# Fitting a minibinder to a mixed charged and nonpolar face of a cupredoxin domain

A site that mixes exposed nonpolar side chains with acids, bases and backbone polar groups poses an awkward problem. A binder has to cover the greasy parts while giving a partner to each polar group it shields from water. Here that site lay on the strands and loops of a cupredoxin domain-containing protein from an Alphaproteobacteria bacterium.

Target sequence: MSKKFAVVLVGMMSVLAVHAQADDMQQIPLHIKDHAFVPAEVKVPADKKFKLVITNDDDNAAEFESSELNREKVVAGHGEITVFIGPLSAGTYGFYDDFHRDTTGKLVAQP

The binder had 66 residues and faced the site with two helices and the loop between them.

Starting sequence: SERERERIAPKIARSIVRYLRAGRGRRDDDDDVPNFTDRDVRRLVREPDPLVYRFLRRFGVRLRLQ

Computed backbone of the complex, before any changes:
């Protein structure tokens, strides 16, 4: 009886420890809604790595695509992905939805 | 349109293949490996047209869907 109890406690502690790892990188949200990026102009830190957290609020799949960022990532309808980006020099970097090519946006990298 | 679906479906299928071949324990970096979940795959294959599933079979992948 006591052995089962101890195993459960160890399992709980291990799960908590996993959440403490290496997540200090800035997370920047980006939504796809009604065939539009929201916001269409995204402020990001220059010269640092960051995470772009893309949530697709539409029913259909989308594709975050940018040759300037060297990224091509499919997002399922109602799905969410995390895209690691940077470090970027200060400037603007275009992206679009390759599954709906009129849908465009840009990252603005600022010091 | 049907022309756009024919262009898009193989891209989706290739992304699913990359996810499955990398395995769930592979690296989560930003290269060619999509950071999907199994739920994402189910959603991508359930689109109204079965073209994604047909390309998956052509690429040697059989999925058991619910």
């Amino acid at each position: 009886m006591s052995k089962k109890f101890a195993v459960v406690l160890v399992g709980m502690m291990s799960v908590l420890a996993v959440h403490a790892q290496a997540d200090d990188m800035q997370q920047i949200p980006l939504h796809i809604k009604d065939h539009a990026f929201v916001p269409a102009e995204v402020k990001v830190p220059a010269d640092k790595k960051f995470k772009l957290v893309i949530t697709n609020d539409d029913d259909n799949a989308a594709e975050f695509e940018s040759s300037e960022l060297n990224r091509e990532k499919v997002v399922a309808g109602h799905g969410e992905i995390t895209v690691f980006i940077g470090p970027l020099s200060a400037g603007t970097y275009g992206f679009y939805d390759d599954f709906h090519r009129d849908t465009t946006g840009k990252l603005v990298a600022q010091p | 349109s049907e022309r756009e679906r024919e262009r898009i479906a193989p891209k989706i299928a290739r992304s699913i293949v990359r996810y499955l071949r990398a395995g769930r324990g592979r690296r989560d970096d930003d290269d060619d490996v999509p950071n999907f979940t199994d739920r994402d795959v189910r959603r991508l294959v359930r689109e109204p047209d079965p073209l994604v599933y047909r390309f998956l079979r052509r690429f040697g992948v059989r999925l058991r869907l619910q």

All structures and binding effects here were model predictions, so experiments might tell a different story. Each mutant was built on, and compared with, the best design up to that point, which I call the working design.

## L44→D

The swap L44→D, in helix 2, came out far behind in the prediction. The leucine had rested against target A76, and with aspartate the binder could not be placed reliably. Pressing a carboxylate against a nonpolar patch probably cost hydration and offered nothing in return.

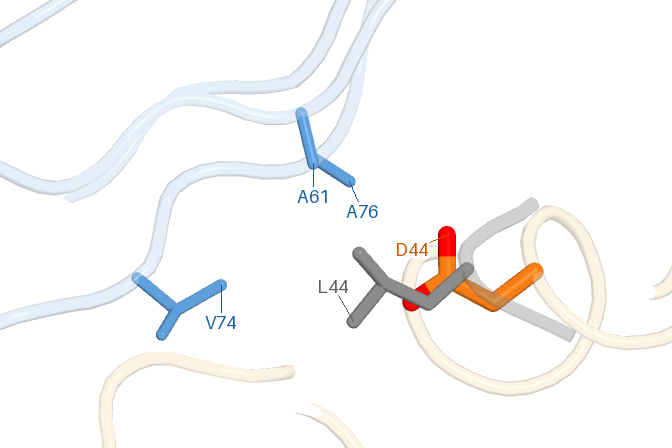
L44→D overlaid on the earlier pose, with the old side chain gray, the new one orange and target A61, V74 and A76 blue. These views use one predicted model apiece and draw its polar contacts as dashes; some don't hold up in repeat predictions, and the text doesn't count them.

## D28→G

In the loop, D28→G finished about level in the prediction and was not kept. Aspartate and glycine both only grazed target F84, suggesting that this side chain mattered little. Elsewhere, binder D31 gained packing against target R71, while binder R43 lost its packing against target H78.

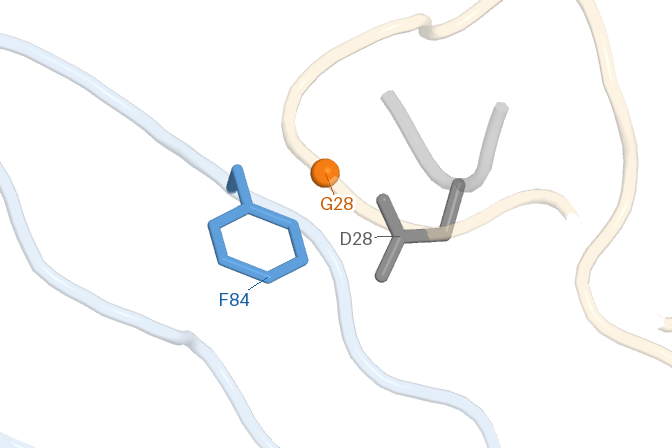
D28→G beside target F84.

## R7→Q, D30→G and L44→Q

Combining R7→Q, D30→G and L44→Q put the mutant far behind in the prediction, with no dependable binding mode. In helix 1, R7 had made a salt bridge to target D98 and a hydrogen bond to its backbone, whereas loop residue D30 had only brushed target K73. Losing the arginine's charge, or setting a polar amide against target A76, could each have hurt.

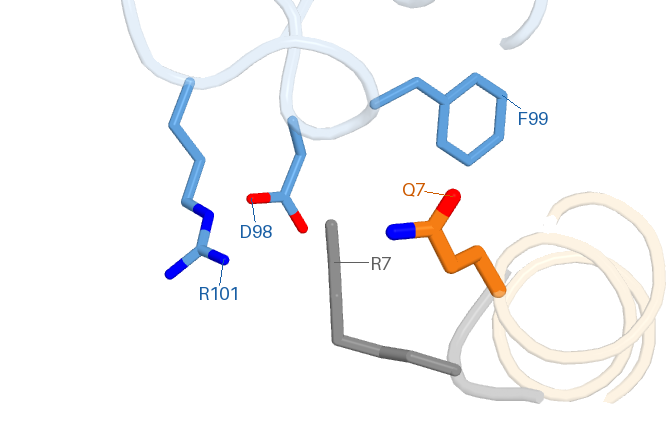
R7→Q with target D98, F99 and R101.

## I12→Y and S15→F

The helix 1 pair I12→Y and S15→F fell far behind in the prediction. I12 had leaned on target F99 and S15 on target V74, but the mutant had no convincing placement. Aromatic rings often suit such partners, so my guess is that one or both were too bulky here.

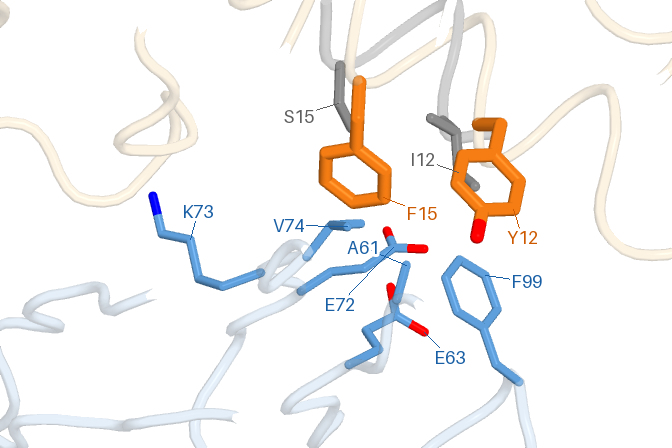
I12→Y and S15→F among target A61, E63, E72, K73, V74 and F99.

## L44→V and E47→N

With L44→V and E47→N in helix 2, the mutant landed far behind in the prediction, its docking uncertain. E47 had no lasting target contact at this stage, which casts suspicion on position 44. Valine is nonpolar, but it is shorter than leucine and less comfortable in a helix, so it may have covered target A76 poorly.

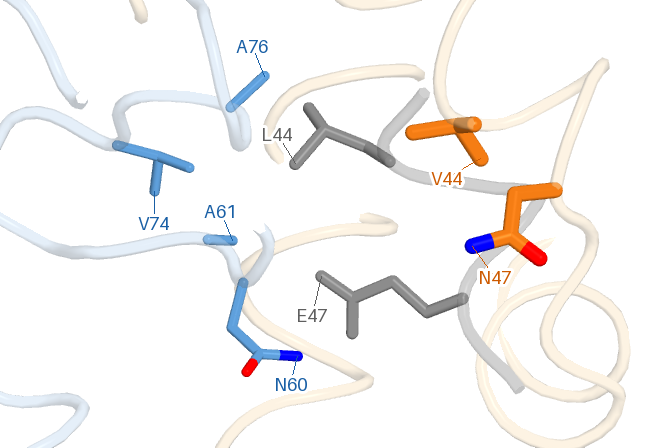
L44→V and E47→N overlaid on the earlier pose, near target N60, A61, V74 and A76.

## V33→T, R43→P and L44→R

The prediction placed V33→T, R43→P and L44→R far behind, and no trustworthy complex emerged. Loop residue V33 had skimmed target K73, while R43 had lain against target H78 and hydrogen-bonded to its backbone. Proline could not replace that bond and may have distorted helix 2, and arginine at 44 put a charge where leucine had met target A76.

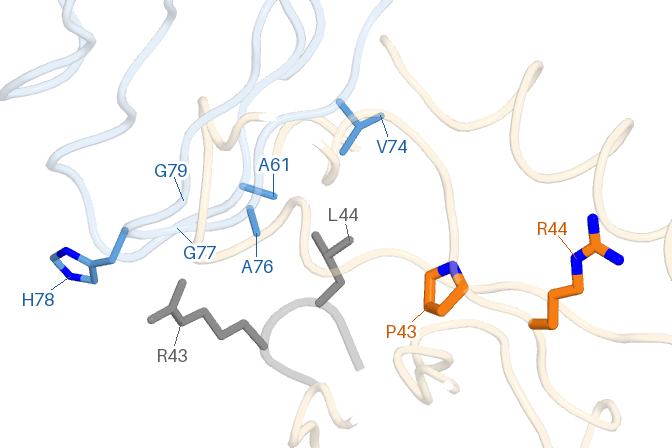
R43→P and L44→R overlaid on the earlier pose, near target V74, A76, G77 and H78.

## P34→F and F36→W

The loop swaps P34→F and F36→W came out ahead in the prediction and entered the working design. F34 reached target I81, where proline had made no stable contact. W36 kept the old ring's contact with target V74 and extended to A76. Broader nonpolar coverage plausibly helped, though neither swap was tested alone.

Binder D28 and D30 also gained salt bridges to target K73, which now lay near the like charge of binder R18. In exchange, binder D31 lost its backbone hydrogen bond to that lysine, and binder N35 and D40 lost packing contacts.

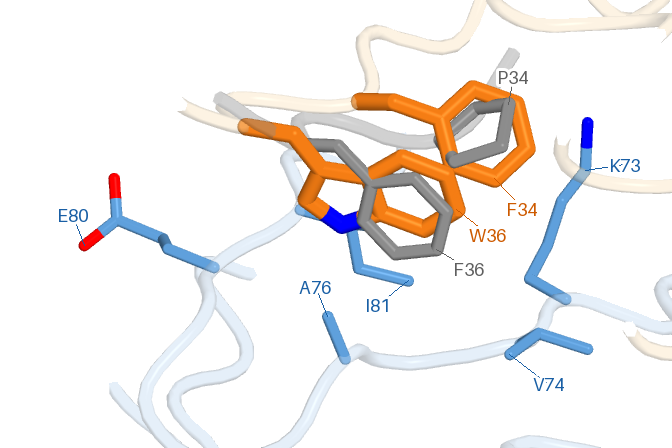
P34→F and F36→W, with the old binder overlaid on the new pose, near target K73, V74, A76, E80 and I81.

## D30→P, N35→D and P48→F

Together, D30→P, N35→D and P48→F moved ahead in the prediction, and all were carried forward. N35 had contacted target E80 and hydrogen-bonded to target T82. D35 instead rested on target I81 and bonded to both the side chain and backbone of T82, an arrangement that suits a carboxylate. P30 gave up the salt bridge to target K73, and F48 in helix 2 scarcely reached target A61.

Binder D31 picked up target K49 and F84, and binder I12 met target V74, while binder D28 and D32 lost salt bridges. The gain may therefore have reflected a better-seated loop as a whole.

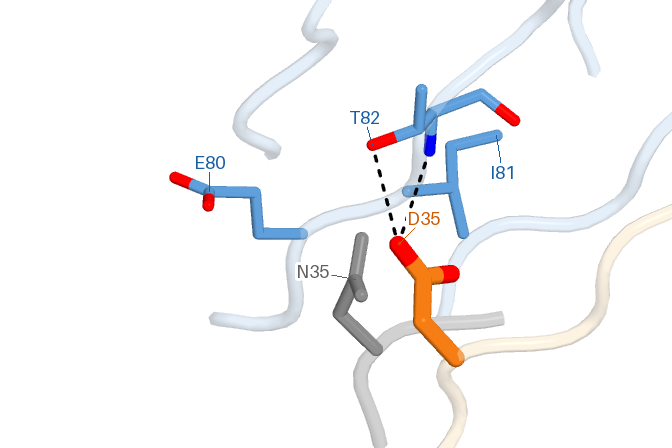
N35→D with target E80, I81 and T82.

## I8→R and K11→A

Making I8→R and K11→A in helix 1 left the mutant far behind in the prediction, without a credible bound arrangement. I8 had sat on target F99, and K11 had formed salt bridges with target E63, E65, E72 and D98. Alanine could offer that acidic cluster nothing, and arginine a turn away apparently did not compensate.

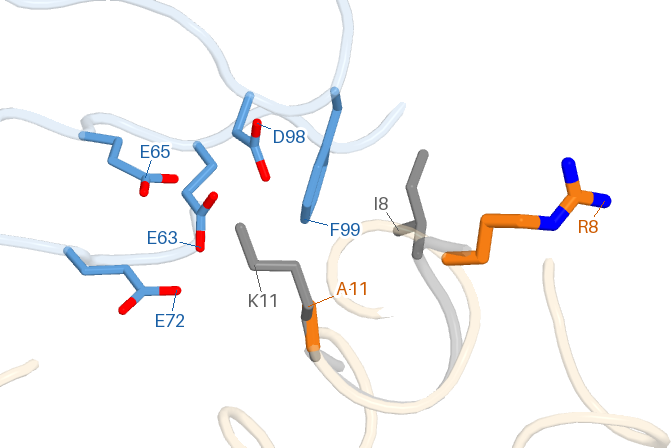
I8→R and K11→A overlaid on the earlier pose, with target E63, E65, E72, D98 and F99.

## K11→R, D31→F and W36→V

The mutant carrying K11→R, D31→F and W36→V trailed far behind in the prediction and could not be docked with any certainty. Arginine kept the charge that had faced the target's acidic cluster but changed its shape. Phenylalanine could not reproduce the salt bridge from D31 to target K49. Valine lacked the indole with which W36 could both cover target V74 and hydrogen-bond to its backbone. Any of these might have been responsible.

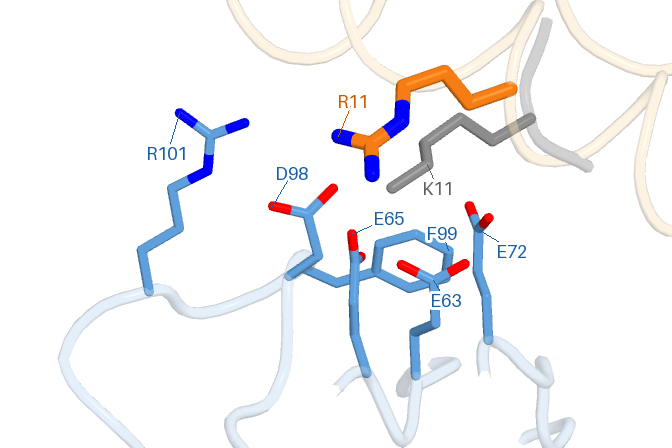
K11→R overlaid on the earlier pose, near target E63, E65, E72 and D98.

## R7→Y and R43→L

R7→Y with R43→L came out behind in the prediction. Y7 hydrogen-bonded to target D98 and R101, removing a like-charge pairing with R101 but also the salt bridge to D98. L43 lay against target A76, where arginine had bonded to the backbone of target G77. The binder shifted, and its D40 and E47 lost packing on target A76 and A61. The new contacts seemingly did not repay those losses.

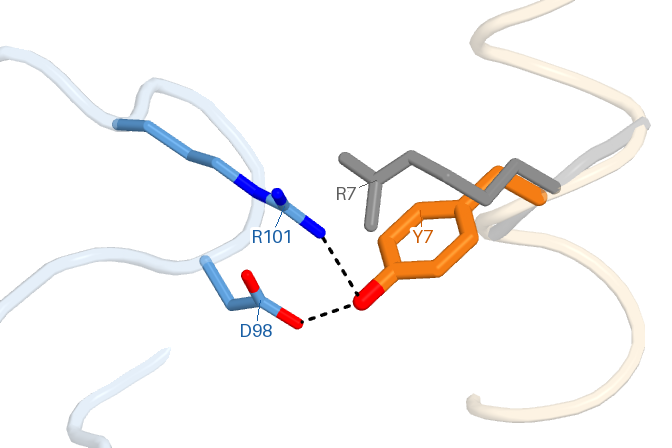
R7→Y, with the old binder overlaid on the new pose, beside target D98 and R101.

## R3→D, I8→K and V33→D

In the prediction, R3→D, I8→K and V33→D ended far behind. Position 3 made no persistent contact either way. K8 formed salt bridges with target E63 and D98 and still touched F99, but binder K11 lost its own bridge to D98, as though the lysines competed. D33 lost valine's backbone hydrogen bond to target K73 and most of its contact with target F84, and binder D31 let go of target K49 and F84. The loosened loop may have outweighed the new ion pairs.

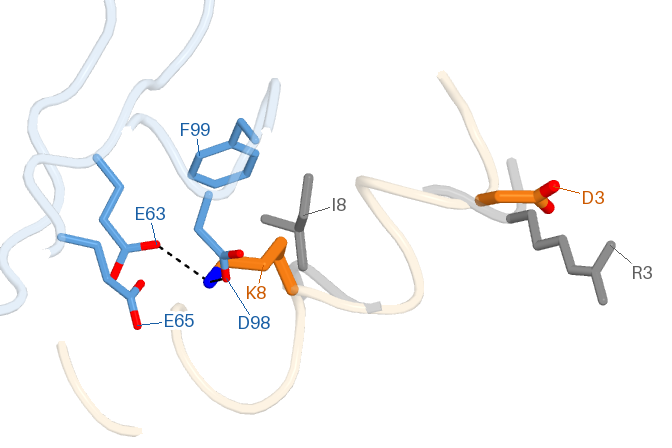
I8→K and R3→D with target E63, E65, D98 and F99.

## R18→M

On its own, R18→M in helix 1 fell behind in the prediction. Arginine had made only glancing contact with target E72, and methionine held none. A lost long-range attraction is possible, but the contacts did not really explain the result.

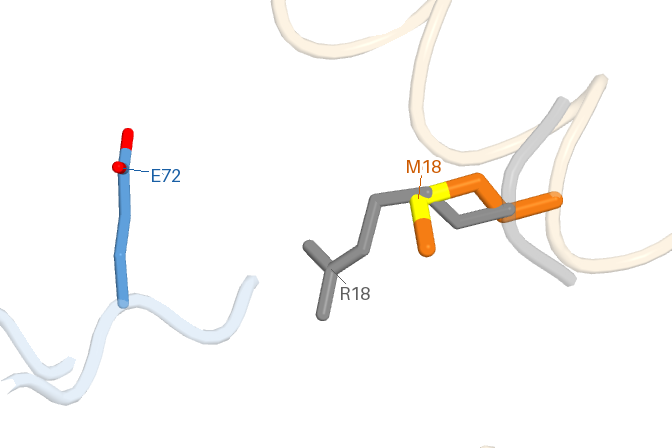
R18→M near target E72.

## R18→N, D40→Y and E47→W

The set R18→N, D40→Y and E47→W came out far behind in the prediction, with no reliable fit. In the working design, D40 touched target A76, and E47 now nestled against target N60 and A61, hydrogen-bonding to both. Large rings may have crowded helix 2 off this surface, and the arginine at 18 was again missing.

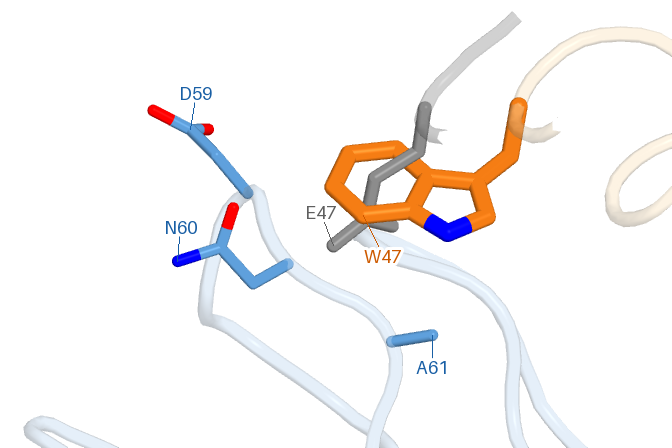
E47→W with target D59, N60 and A61.

## R46→D

The helix 2 charge reversal R46→D pulled ahead in the prediction and joined the working design. Neither residue had a sustained target contact, and the only new interaction was a salt bridge from binder D32 to target K73. A change in overall electrostatics or loop positioning could have helped, but no direct contact accounted for the gain.

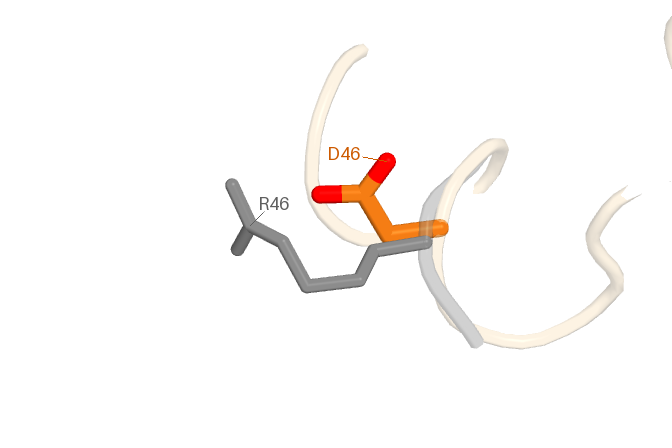
R46→D, with no target residue close enough to draw.

## E47→Q

The conservative swap E47→Q finished behind in the prediction. Glutamine kept the hydrogen bonds to target N60 and the A61 backbone, along with the packing against N60, but no longer packed against A61. Since the side chains are nearly the same size, the carboxylate's charge or exact fit probably mattered.

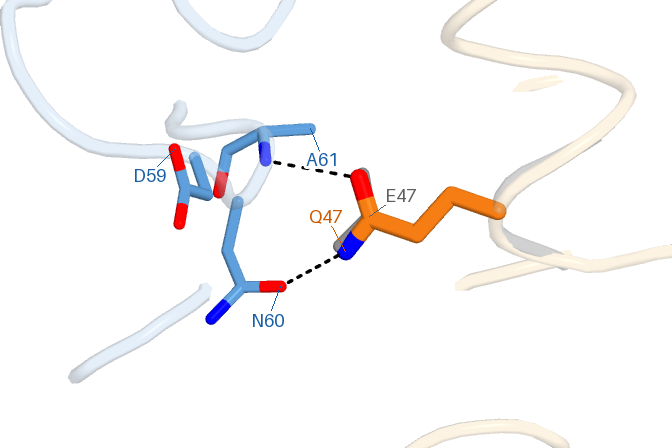
E47→Q beside target D59, N60 and A61.

## R7→Y, V33→I and D35→A

Swapping R7→Y, V33→I and D35→A sent the mutant far behind in the prediction. Y7 hydrogen-bonded to target D98 without arginine's salt bridge. I33 stayed on target F84 but lost the backbone bond to target K73, and A35 gave up target I81 and T82 for a faint touch on E80. The binder also shifted, perhaps because helix 1 and the loop lost polar anchors together.

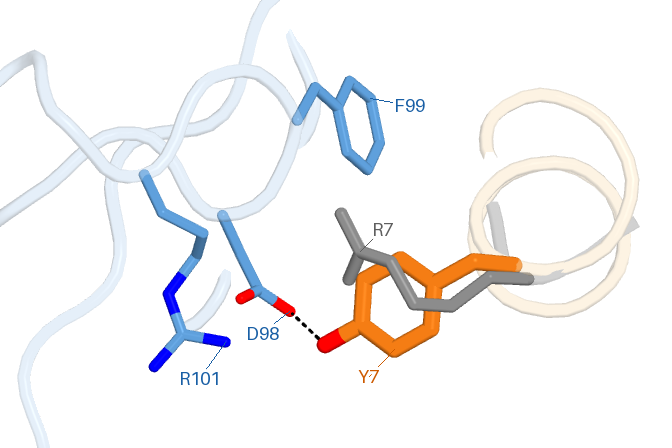
R7→Y with target D98, F99 and R101.

## R43→I and E47→R

The prediction put R43→I plus E47→R far behind and left the binder's position unresolved. Isoleucine's side chain could not hydrogen-bond to the target G77 backbone as arginine had. At 47, a longer, oppositely charged residue probably suited target N60 and A61 poorly.

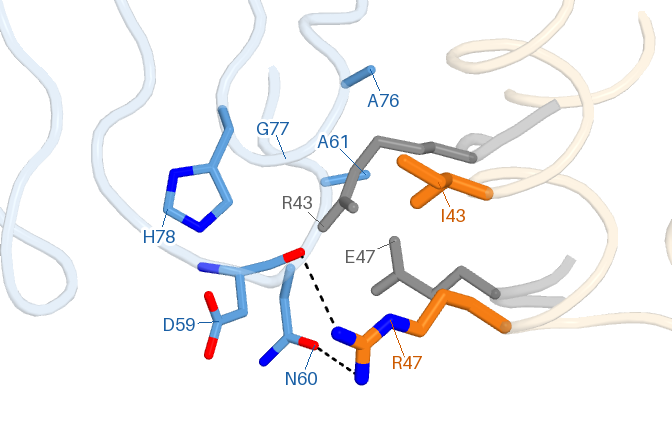
R43→I and E47→R near target N60, A61, A76, G77 and H78.

## I8→F, F34→E and E47→Y

With I8→F, F34→E and E47→Y, the mutant dropped far behind in the prediction and had no well-defined complex. F34 by now only brushed target K73. The likelier causes were the rings replacing I8 against target F99 and E47 against target N60 and A61, though the effects could not be separated.

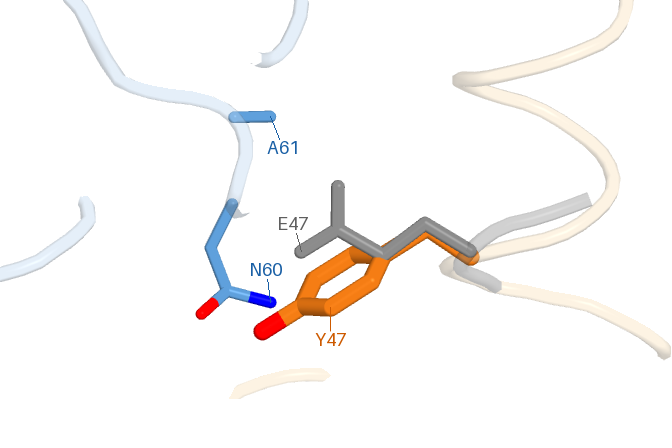
E47→Y overlaid on the earlier pose, beside target N60 and A61.

## The final design and what this target wants

The best design came from the R46→D mutant and also carried D30→P, P34→F, N35→D, F36→W and P48→F. It came out far ahead of the start in the prediction, with a confidently modelled interface.

Final sequence: SERERERIAPKIARSIVRYLRAGRGRRDDPDDVFDWTDRDVRRLVDEFDPLVYRFLRRFGVRLRLQ

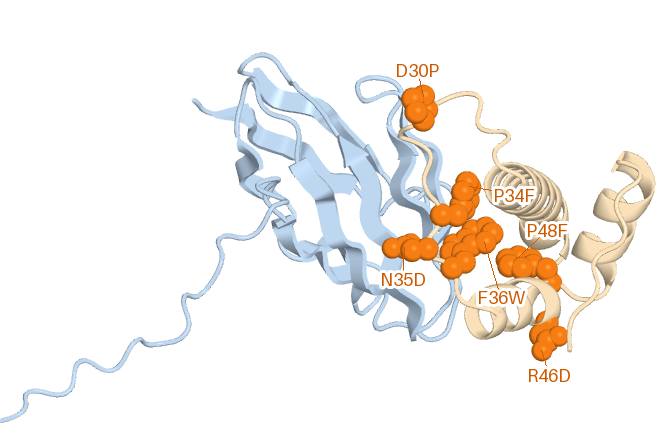
The whole final complex, with the target pale blue, the binder pale orange and the side chains that differ from the start as orange spheres.

On helix 1, the predictions favored positive side chains facing the target's acids: K11 at E63, E65, E72 and D98, R7 at D98, and R18 near E72. Beside them, binder I8 and I12 covered target F99, and the small S15 met target V74.

In the loop, they favored binder D29, D31 and D32 opposite target R71, K49 and K73, respectively. Binder V33 lay on target F84, D35 hydrogen-bonded to target T82, and W36 gave target V74 both packing and a hydrogen bond.

On helix 2, they favored leucine at 44 over target V74 and A76, arginine at 43 for the target G77 backbone, and glutamate at 47 against target N60 and A61. Away from the contacts, aspartate was preferred to arginine at 46.

The clearest things to avoid, from single swaps, were aspartate at 44, glutamine at 47 and methionine at 18. Combined swaps also argued, less directly, against charge at 8, any tested replacement at 7, 11, 33, 43 or 44, and bulky rings at 8, 12, 15, 40 or 47.